Client: The target is the XisI protein from Cyanobacteriota: MDSLDNYYEVIKSILVEYAKLPYAHGKLERKLVIGEDRRNYVLLTVGELKGKRVHSCIVHLEVVGDKIWIHEDGLEDGITDDLLRAGIPQNKIVLGFYLPHIRRYTEFAVN

The starting nanobody, numbered sequentially along its chain, is: QVQLQESGGGLVQAGGSLRLSCAASGNVSLIRLIGWYRQAPGKEREFVAAIFRSGVTNYADSVKGRFTISRDNAKNTVYLQMNSLKPEDTAVYYCASGFFDYWGQGTQVTVSS

Consultant: All structures and outcomes here come from a structure prediction model, and none has been checked by experiment.

Client: What does V56Y do in the binder's CDR2?

Consultant: It is predicted to be advantageous. Valine touches only the target's E9, while tyrosine keeps that contact, reaches M1 and hydrogen bonds to N6. Nearby, the binder's S54 gains a hydrogen bond to target S13, although binder N58 loses touch with V10. The larger side chain seems to cover more of this helix, and the mutant becomes the working design.

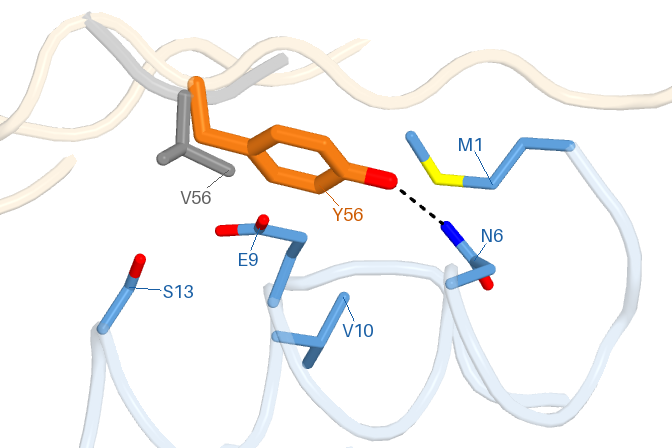
V56Y near target M1, N6, E9, V10 and S13, with the old side chain gray, the new one orange and target residues blue. These views use one predicted model apiece and draw its polar contacts as dashes; the text follows the consensus of the predictions, so the two can differ.

Client: And S54V, in the same loop?

Consultant: The modelled interface deteriorates sharply, so serine stays. Valine still rests against the target's S13 but has no hydroxyl to hydrogen bond with it, which probably explains part of the loss. The binder's framework F47 also loses contact with target R85.

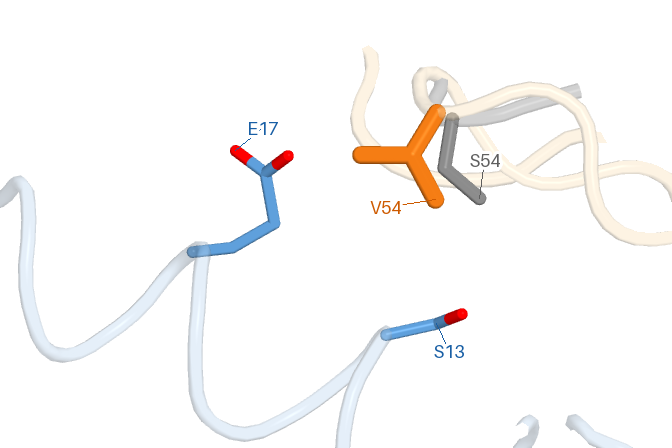
S54V with target S13 and E17.

Client: How does F99N fare in CDR3?

Consultant: It is predicted to be highly damaging, and the model cannot place the mutant reliably on the target. F99 has no consistent target contact in the working design, so the contacts offer no explanation. Phenylalanine is retained.

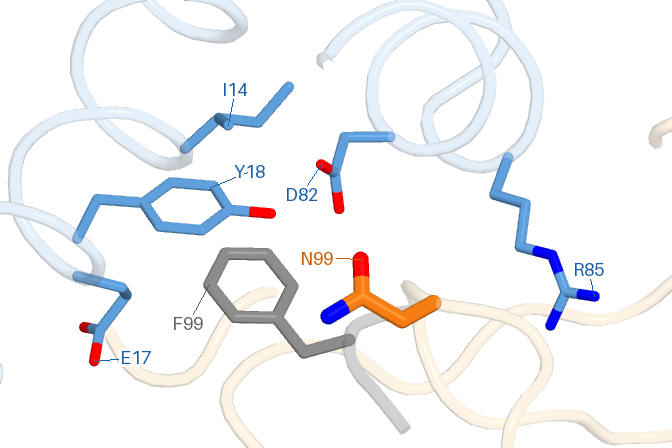
F99N laid onto the earlier design's pose, near target I14, E17, Y18, D82 and R85.

Client: What about L33F in CDR1 together with F100P in CDR3?

Consultant: Predicted binding is stronger, and both enter the working design. Leucine lies against the target's A86, whereas phenylalanine lies against R85, whose long side chain suits an aromatic neighbour. Position 100 makes no stable contact before or after, though proline may restrain the loop. Since they arrive together, neither substitution can take the credit alone.

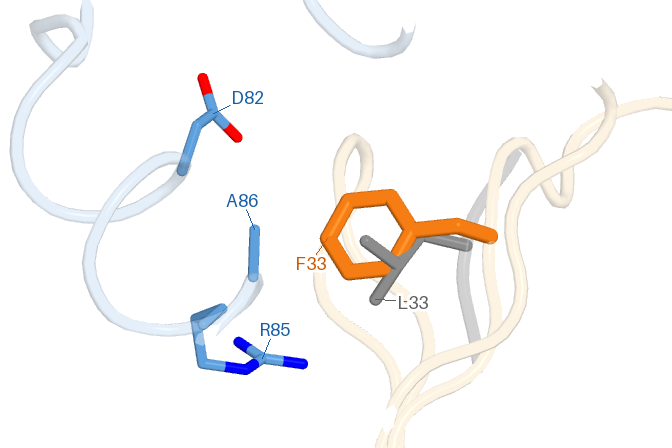
L33F with target D82, R85 and A86.

Client: What happens with N58Q in CDR2?

Consultant: Predicted binding is much weaker, with no dependable placement of the binder. Asparagine hydrogen bonds to the target's N6 and to the backbone of A86, linking separate helices. Glutamine carries the same amide one carbon further out, which plausibly spoils that geometry. N58 remains.

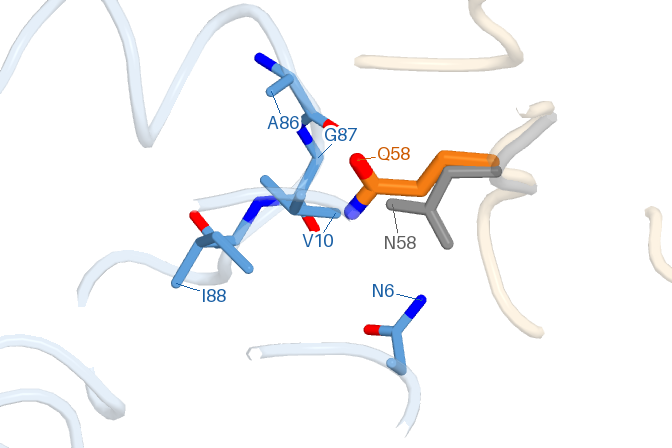
N58Q laid onto the earlier design's pose, near target N6, V10, A86, G87 and I88.

Client: And F33V combined with S97T in CDR3?

Consultant: The pair is predicted to be very damaging and is dropped. The working design meets the target's R85 through the F33 ring and a hydrogen bond from the S97 backbone, while the mutant's position is uncertain. Valine offers less surface and threonine adds a branch, but this mutant cannot separate their effects.

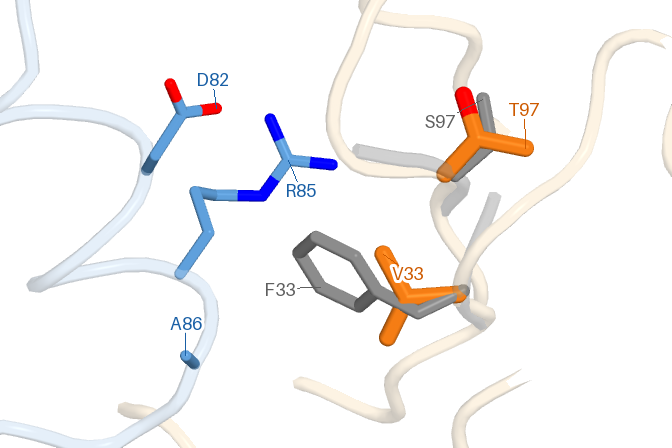
F33V and S97T laid onto the earlier design's pose, near target D82, R85 and A86.

Client: What if position 56 goes back, with Y56V?

Consultant: The modelled interface deteriorates greatly. Valine keeps contact with the target's E9 but cannot hydrogen bond to N6, and the bond between binder S54 and target S13 disappears too. Binder F52 and N58 gain contacts with I14 and V10 respectively, apparently too little to compensate. Tyrosine stays.

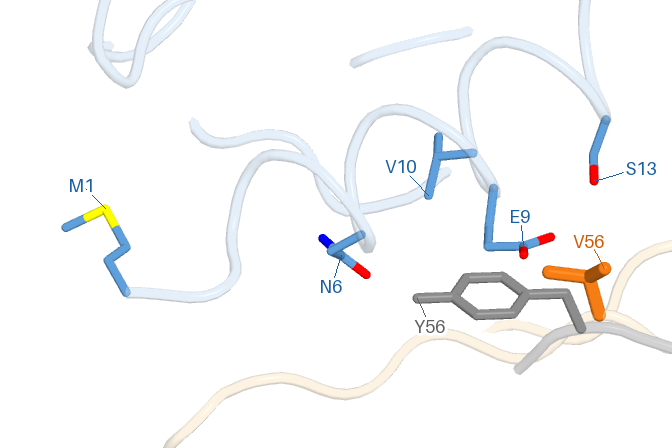
Y56V with target M1, N6, E9, V10 and S13.

Client: How about R32K in CDR1?

Consultant: The modelled interface improves, and K32 is carried forward. Arginine touches the target's E17 and forms a salt bridge with it. Lysine lacks that bridge but lies along both E17 and Y18. The fit of a slimmer side chain may matter more here than charge pairing.

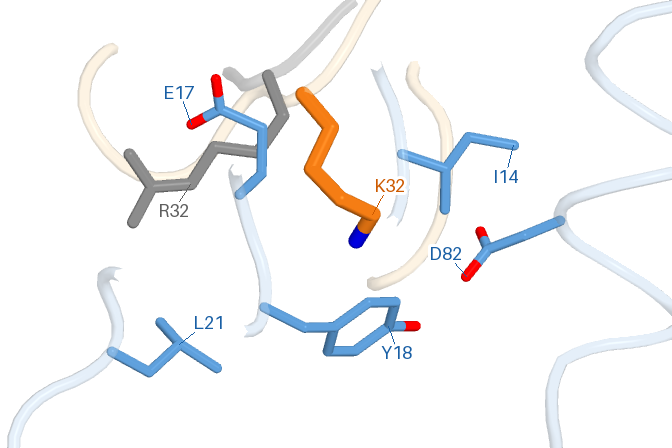
R32K with target I14, E17, Y18, L21 and D82.

Client: What does F99N do on this working design?

Consultant: This time it is predicted to be advantageous, and it is kept. F99 now touches the target's D81 and D82, with its backbone hydrogen bonded to D82. Asparagine preserves the D82 interactions, trades D81 for D77 and adds a hydrogen bond to R85. Binder F33 also gains contact with D82, and binder D101 with R85.

A small amide suits such charged surroundings. The intervening substitutions at 32, 33 and 100 presumably position the loop to use it, which shows how much an outcome can depend on its background.

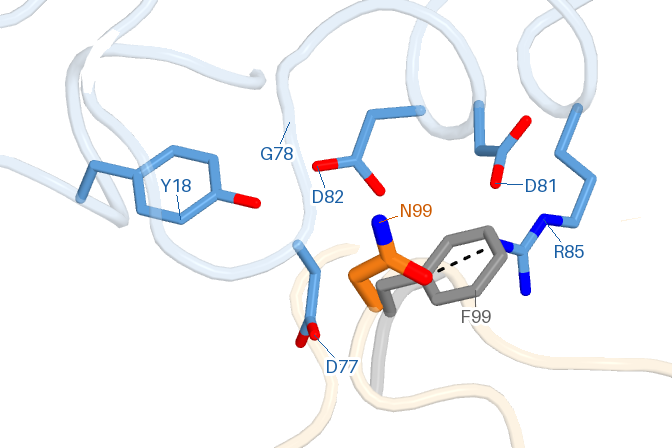
F99N with target Y18, D77, G78, D81, D82 and R85.

Client: What comes of Y56R?

Consultant: Predicted binding weakens greatly, and no trustworthy arrangement emerges. Tyrosine covers the target's E9 and V10 and hydrogen bonds to N6. Arginine might seem a natural partner for E9, but a flexible, charged chain probably cannot stand in for the flat ring. Y56 is retained.

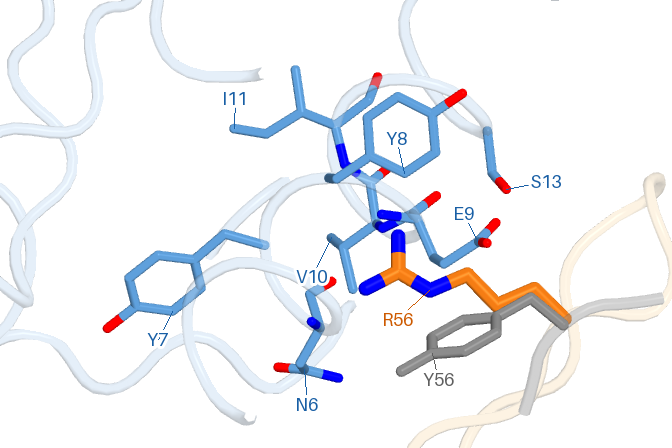
Y56R laid onto the earlier design's pose, near target N6, Y7, Y8, E9, V10, I11 and S13.

Client: And F52W in CDR2?

Consultant: That is predicted to be severely damaging, leaving the binder without a reliable position. Phenylalanine nestles among the target's V10, S13, I14 and A86, a mostly hydrophobic patch between helices. Tryptophan is probably too bulky for it, so F52 stays.

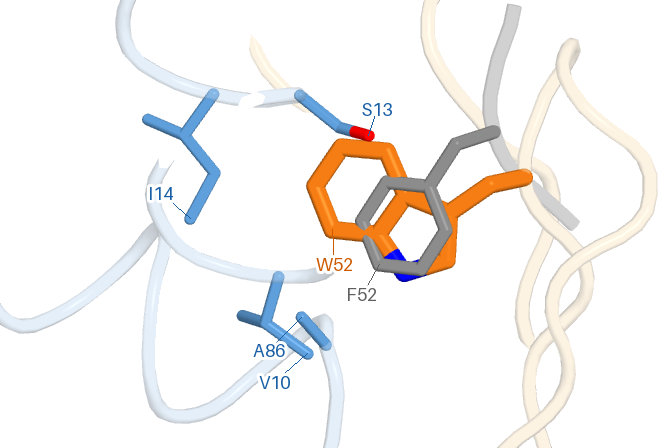
F52W with target V10, S13, I14 and A86.

Client: What about the reversal K32R?

Consultant: The modelled interface deteriorates markedly, so lysine is kept. Arginine touches the same target residues, E17 and Y18, without recovering its salt bridge. The losses lie elsewhere: binder F33 and F52 both leave target I14, and Y56 leaves V10. The broader tip of arginine may nudge the binder away from that hydrophobic surface.

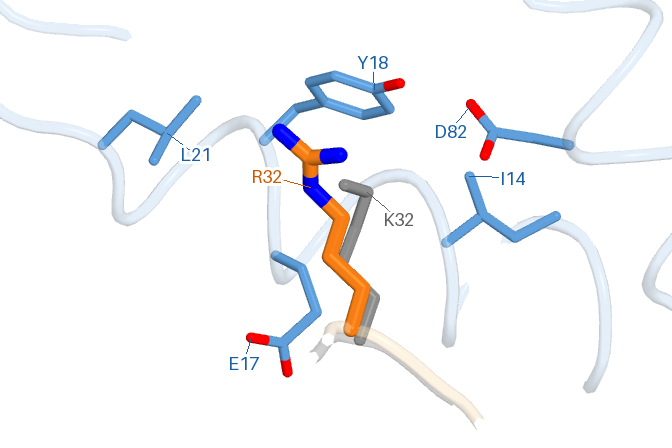
K32R with target I14, E17, Y18, L21 and D82.

Client: How does F52V do alongside D101S in CDR3?

Consultant: Predicted binding is far weaker, and neither is adopted. Valine keeps only the target's S13, giving up V10, I14 and A86. Serine replaces aspartate's salt bridge to target R85 with a hydrogen bond. New contacts from binder A50 to A86 and from Y56 to N6 do not make up the difference. The vacated hydrophobic patch is a likely cause, though the substitutions are not separated.

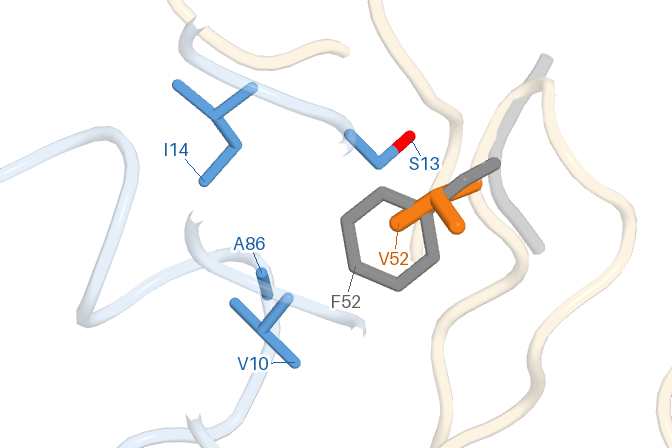
F52V with target V10, S13, I14 and A86.

Client: And F33V on its own?

Consultant: It is predicted to be very damaging even alone, and the model finds no convincing placement. F33 by now spans the target's I14, D82, R85 and A86, and valine is probably too short to bridge them. Phenylalanine stays. This could account for the earlier result with S97T, whose own effect remains unknown.

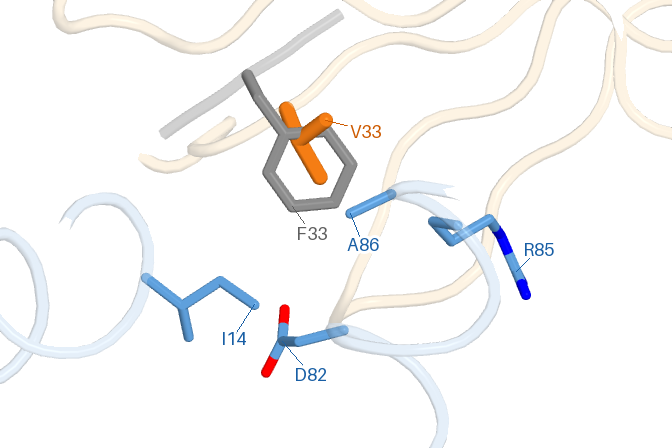
F33V with target I14, D82, R85 and A86.

Client: What does D101G do?

Consultant: Predicted binding is stronger, and G101 joins the working design. Aspartate rests against the target's R85 and forms a salt bridge with it, whereas glycine only grazes it. The contacts do not explain the gain. Glycine might let the backbone settle more easily after the binder's P100.

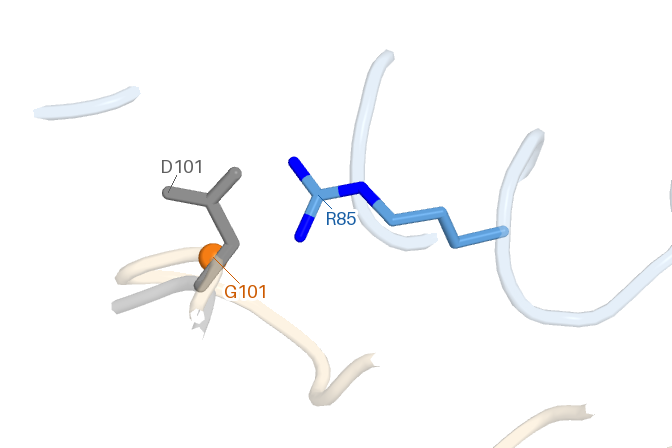
D101G with target R85.

Client: What about N58M?

Consultant: The modelled interface deteriorates badly, and the binder's position becomes uncertain. Methionine cannot reproduce asparagine's hydrogen bonds to the target's N6 and the A86 backbone. Taken with the glutamine result, this suggests the site needs both polarity and short length. N58 is kept.

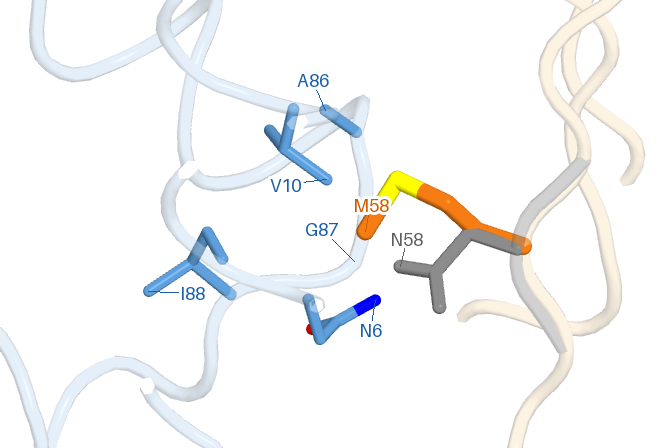
N58M laid onto the earlier design's pose, near target N6, V10, A86, G87 and I88.

Client: And Y56F?

Consultant: It is predicted to be tolerated, with essentially no change, so the working design keeps tyrosine. Phenylalanine loses the hydrogen bond to the target's N6 but still covers E9 and V10 and also touches M1. Set beside valine and arginine, this suggests the ring matters more than the hydroxyl.

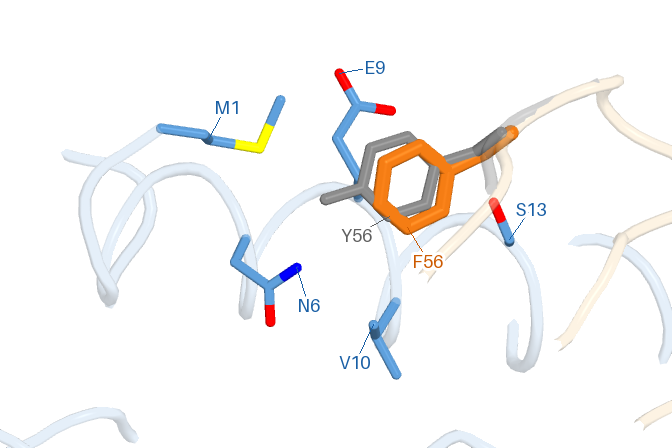
Y56F with target M1, N6, E9, V10 and S13.

Client: What happens with P100N and G101E together?

Consultant: They are predicted to be highly damaging and are not carried forward. Proline and glycine only brush the target's D77 and R85 respectively. The mutant binds in a different modelled orientation, with N100 hydrogen bonded to the target's H101 and binder E101 making no lasting contact. The original pair may shape CDR3, but the blame cannot be divided.

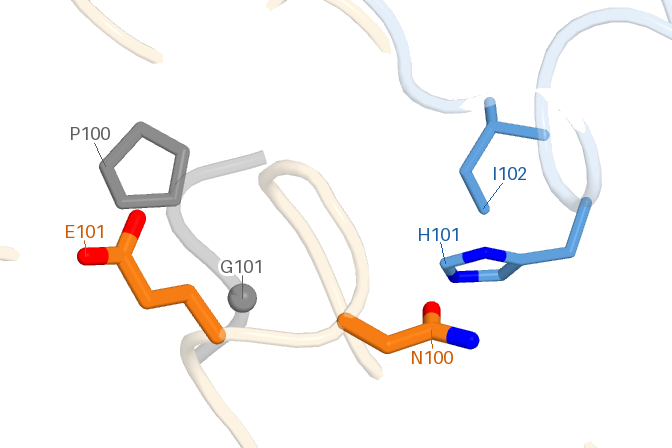
P100N and G101E near target H101 and I102, with the old binder laid onto the new pose.

Client: And F33S?

Consultant: Predicted binding is much weaker, so F33 remains. Serine holds none of the ring's contacts with the target's I14, D82, R85 and A86. Binder F52 also loses I14, while N99 loses D77 and its backbone hydrogen bond to D82. The ring appears to support the neighbouring loops as well.

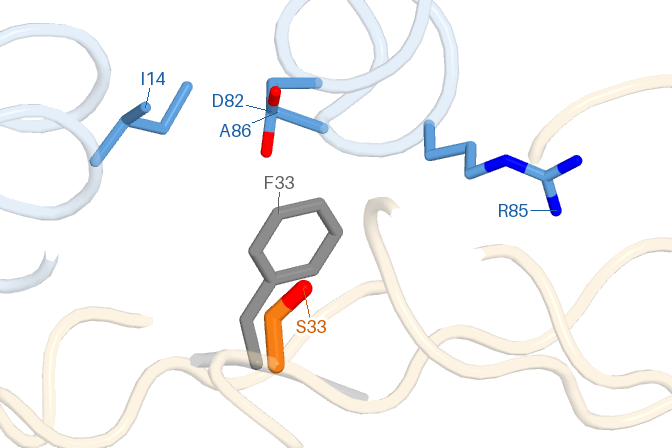
F33S with target I14, D82, R85 and A86.

Client: Which design comes out best overall?

Consultant: The one carrying R32K, L33F, V56Y, F99N, F100P and D101G. Its interface is modelled with confidence and is predicted to be much better than the starting one.

Its sequence is: QVQLQESGGGLVQAGGSLRLSCAASGNVSLIKFIGWYRQAPGKEREFVAAIFRSGYTNYADSVKGRFTISRDNAKNTVYLQMNSLKPEDTAVYYCASGNPGYWGQGTQVTVSS

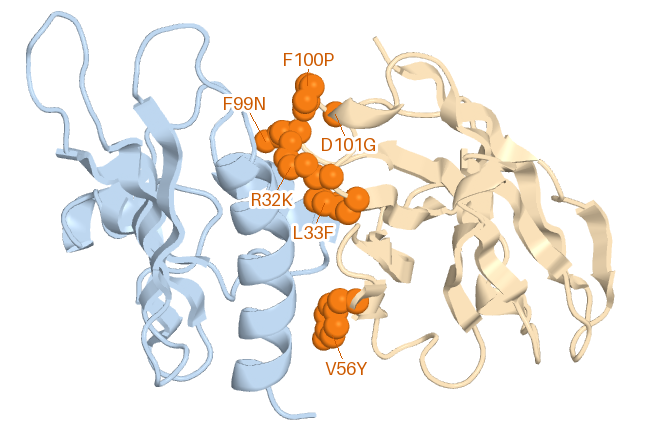
The whole final complex, with the target pale blue, the binder pale orange and side chains that differ from the start as orange spheres.

Client: So what does this target want from a binder?

Consultant: The predictions favor aromatic rings over the helical surface running from the target's V10 and I14 to R85 and A86. That means phenylalanine at binder positions 33 and 52, and tyrosine or phenylalanine at 56, over E9 and V10.

Around those rings, they favor short polar side chains: S54 for the target's S13, and N58 for N6 and the A86 backbone. N99 suits the region around target D77, G78, D82 and R85, but only once its neighbours have changed. Lysine at 32 lies along E17 and Y18, and proline and glycine at 100 and 101 probably serve loop shape. The target's R85 is a hub, also met by the binder's S97 backbone and by framework Y37, F47 and W103, although those framework residues are never varied.

The predictions argue against small residues at 33, tryptophan and probably valine at 52, valine at 54, valine or arginine at 56, and longer side chains at 58. They also caution against keeping a residue just for its salt bridge, since the modelled interface improves when R32 and D101 give theirs up.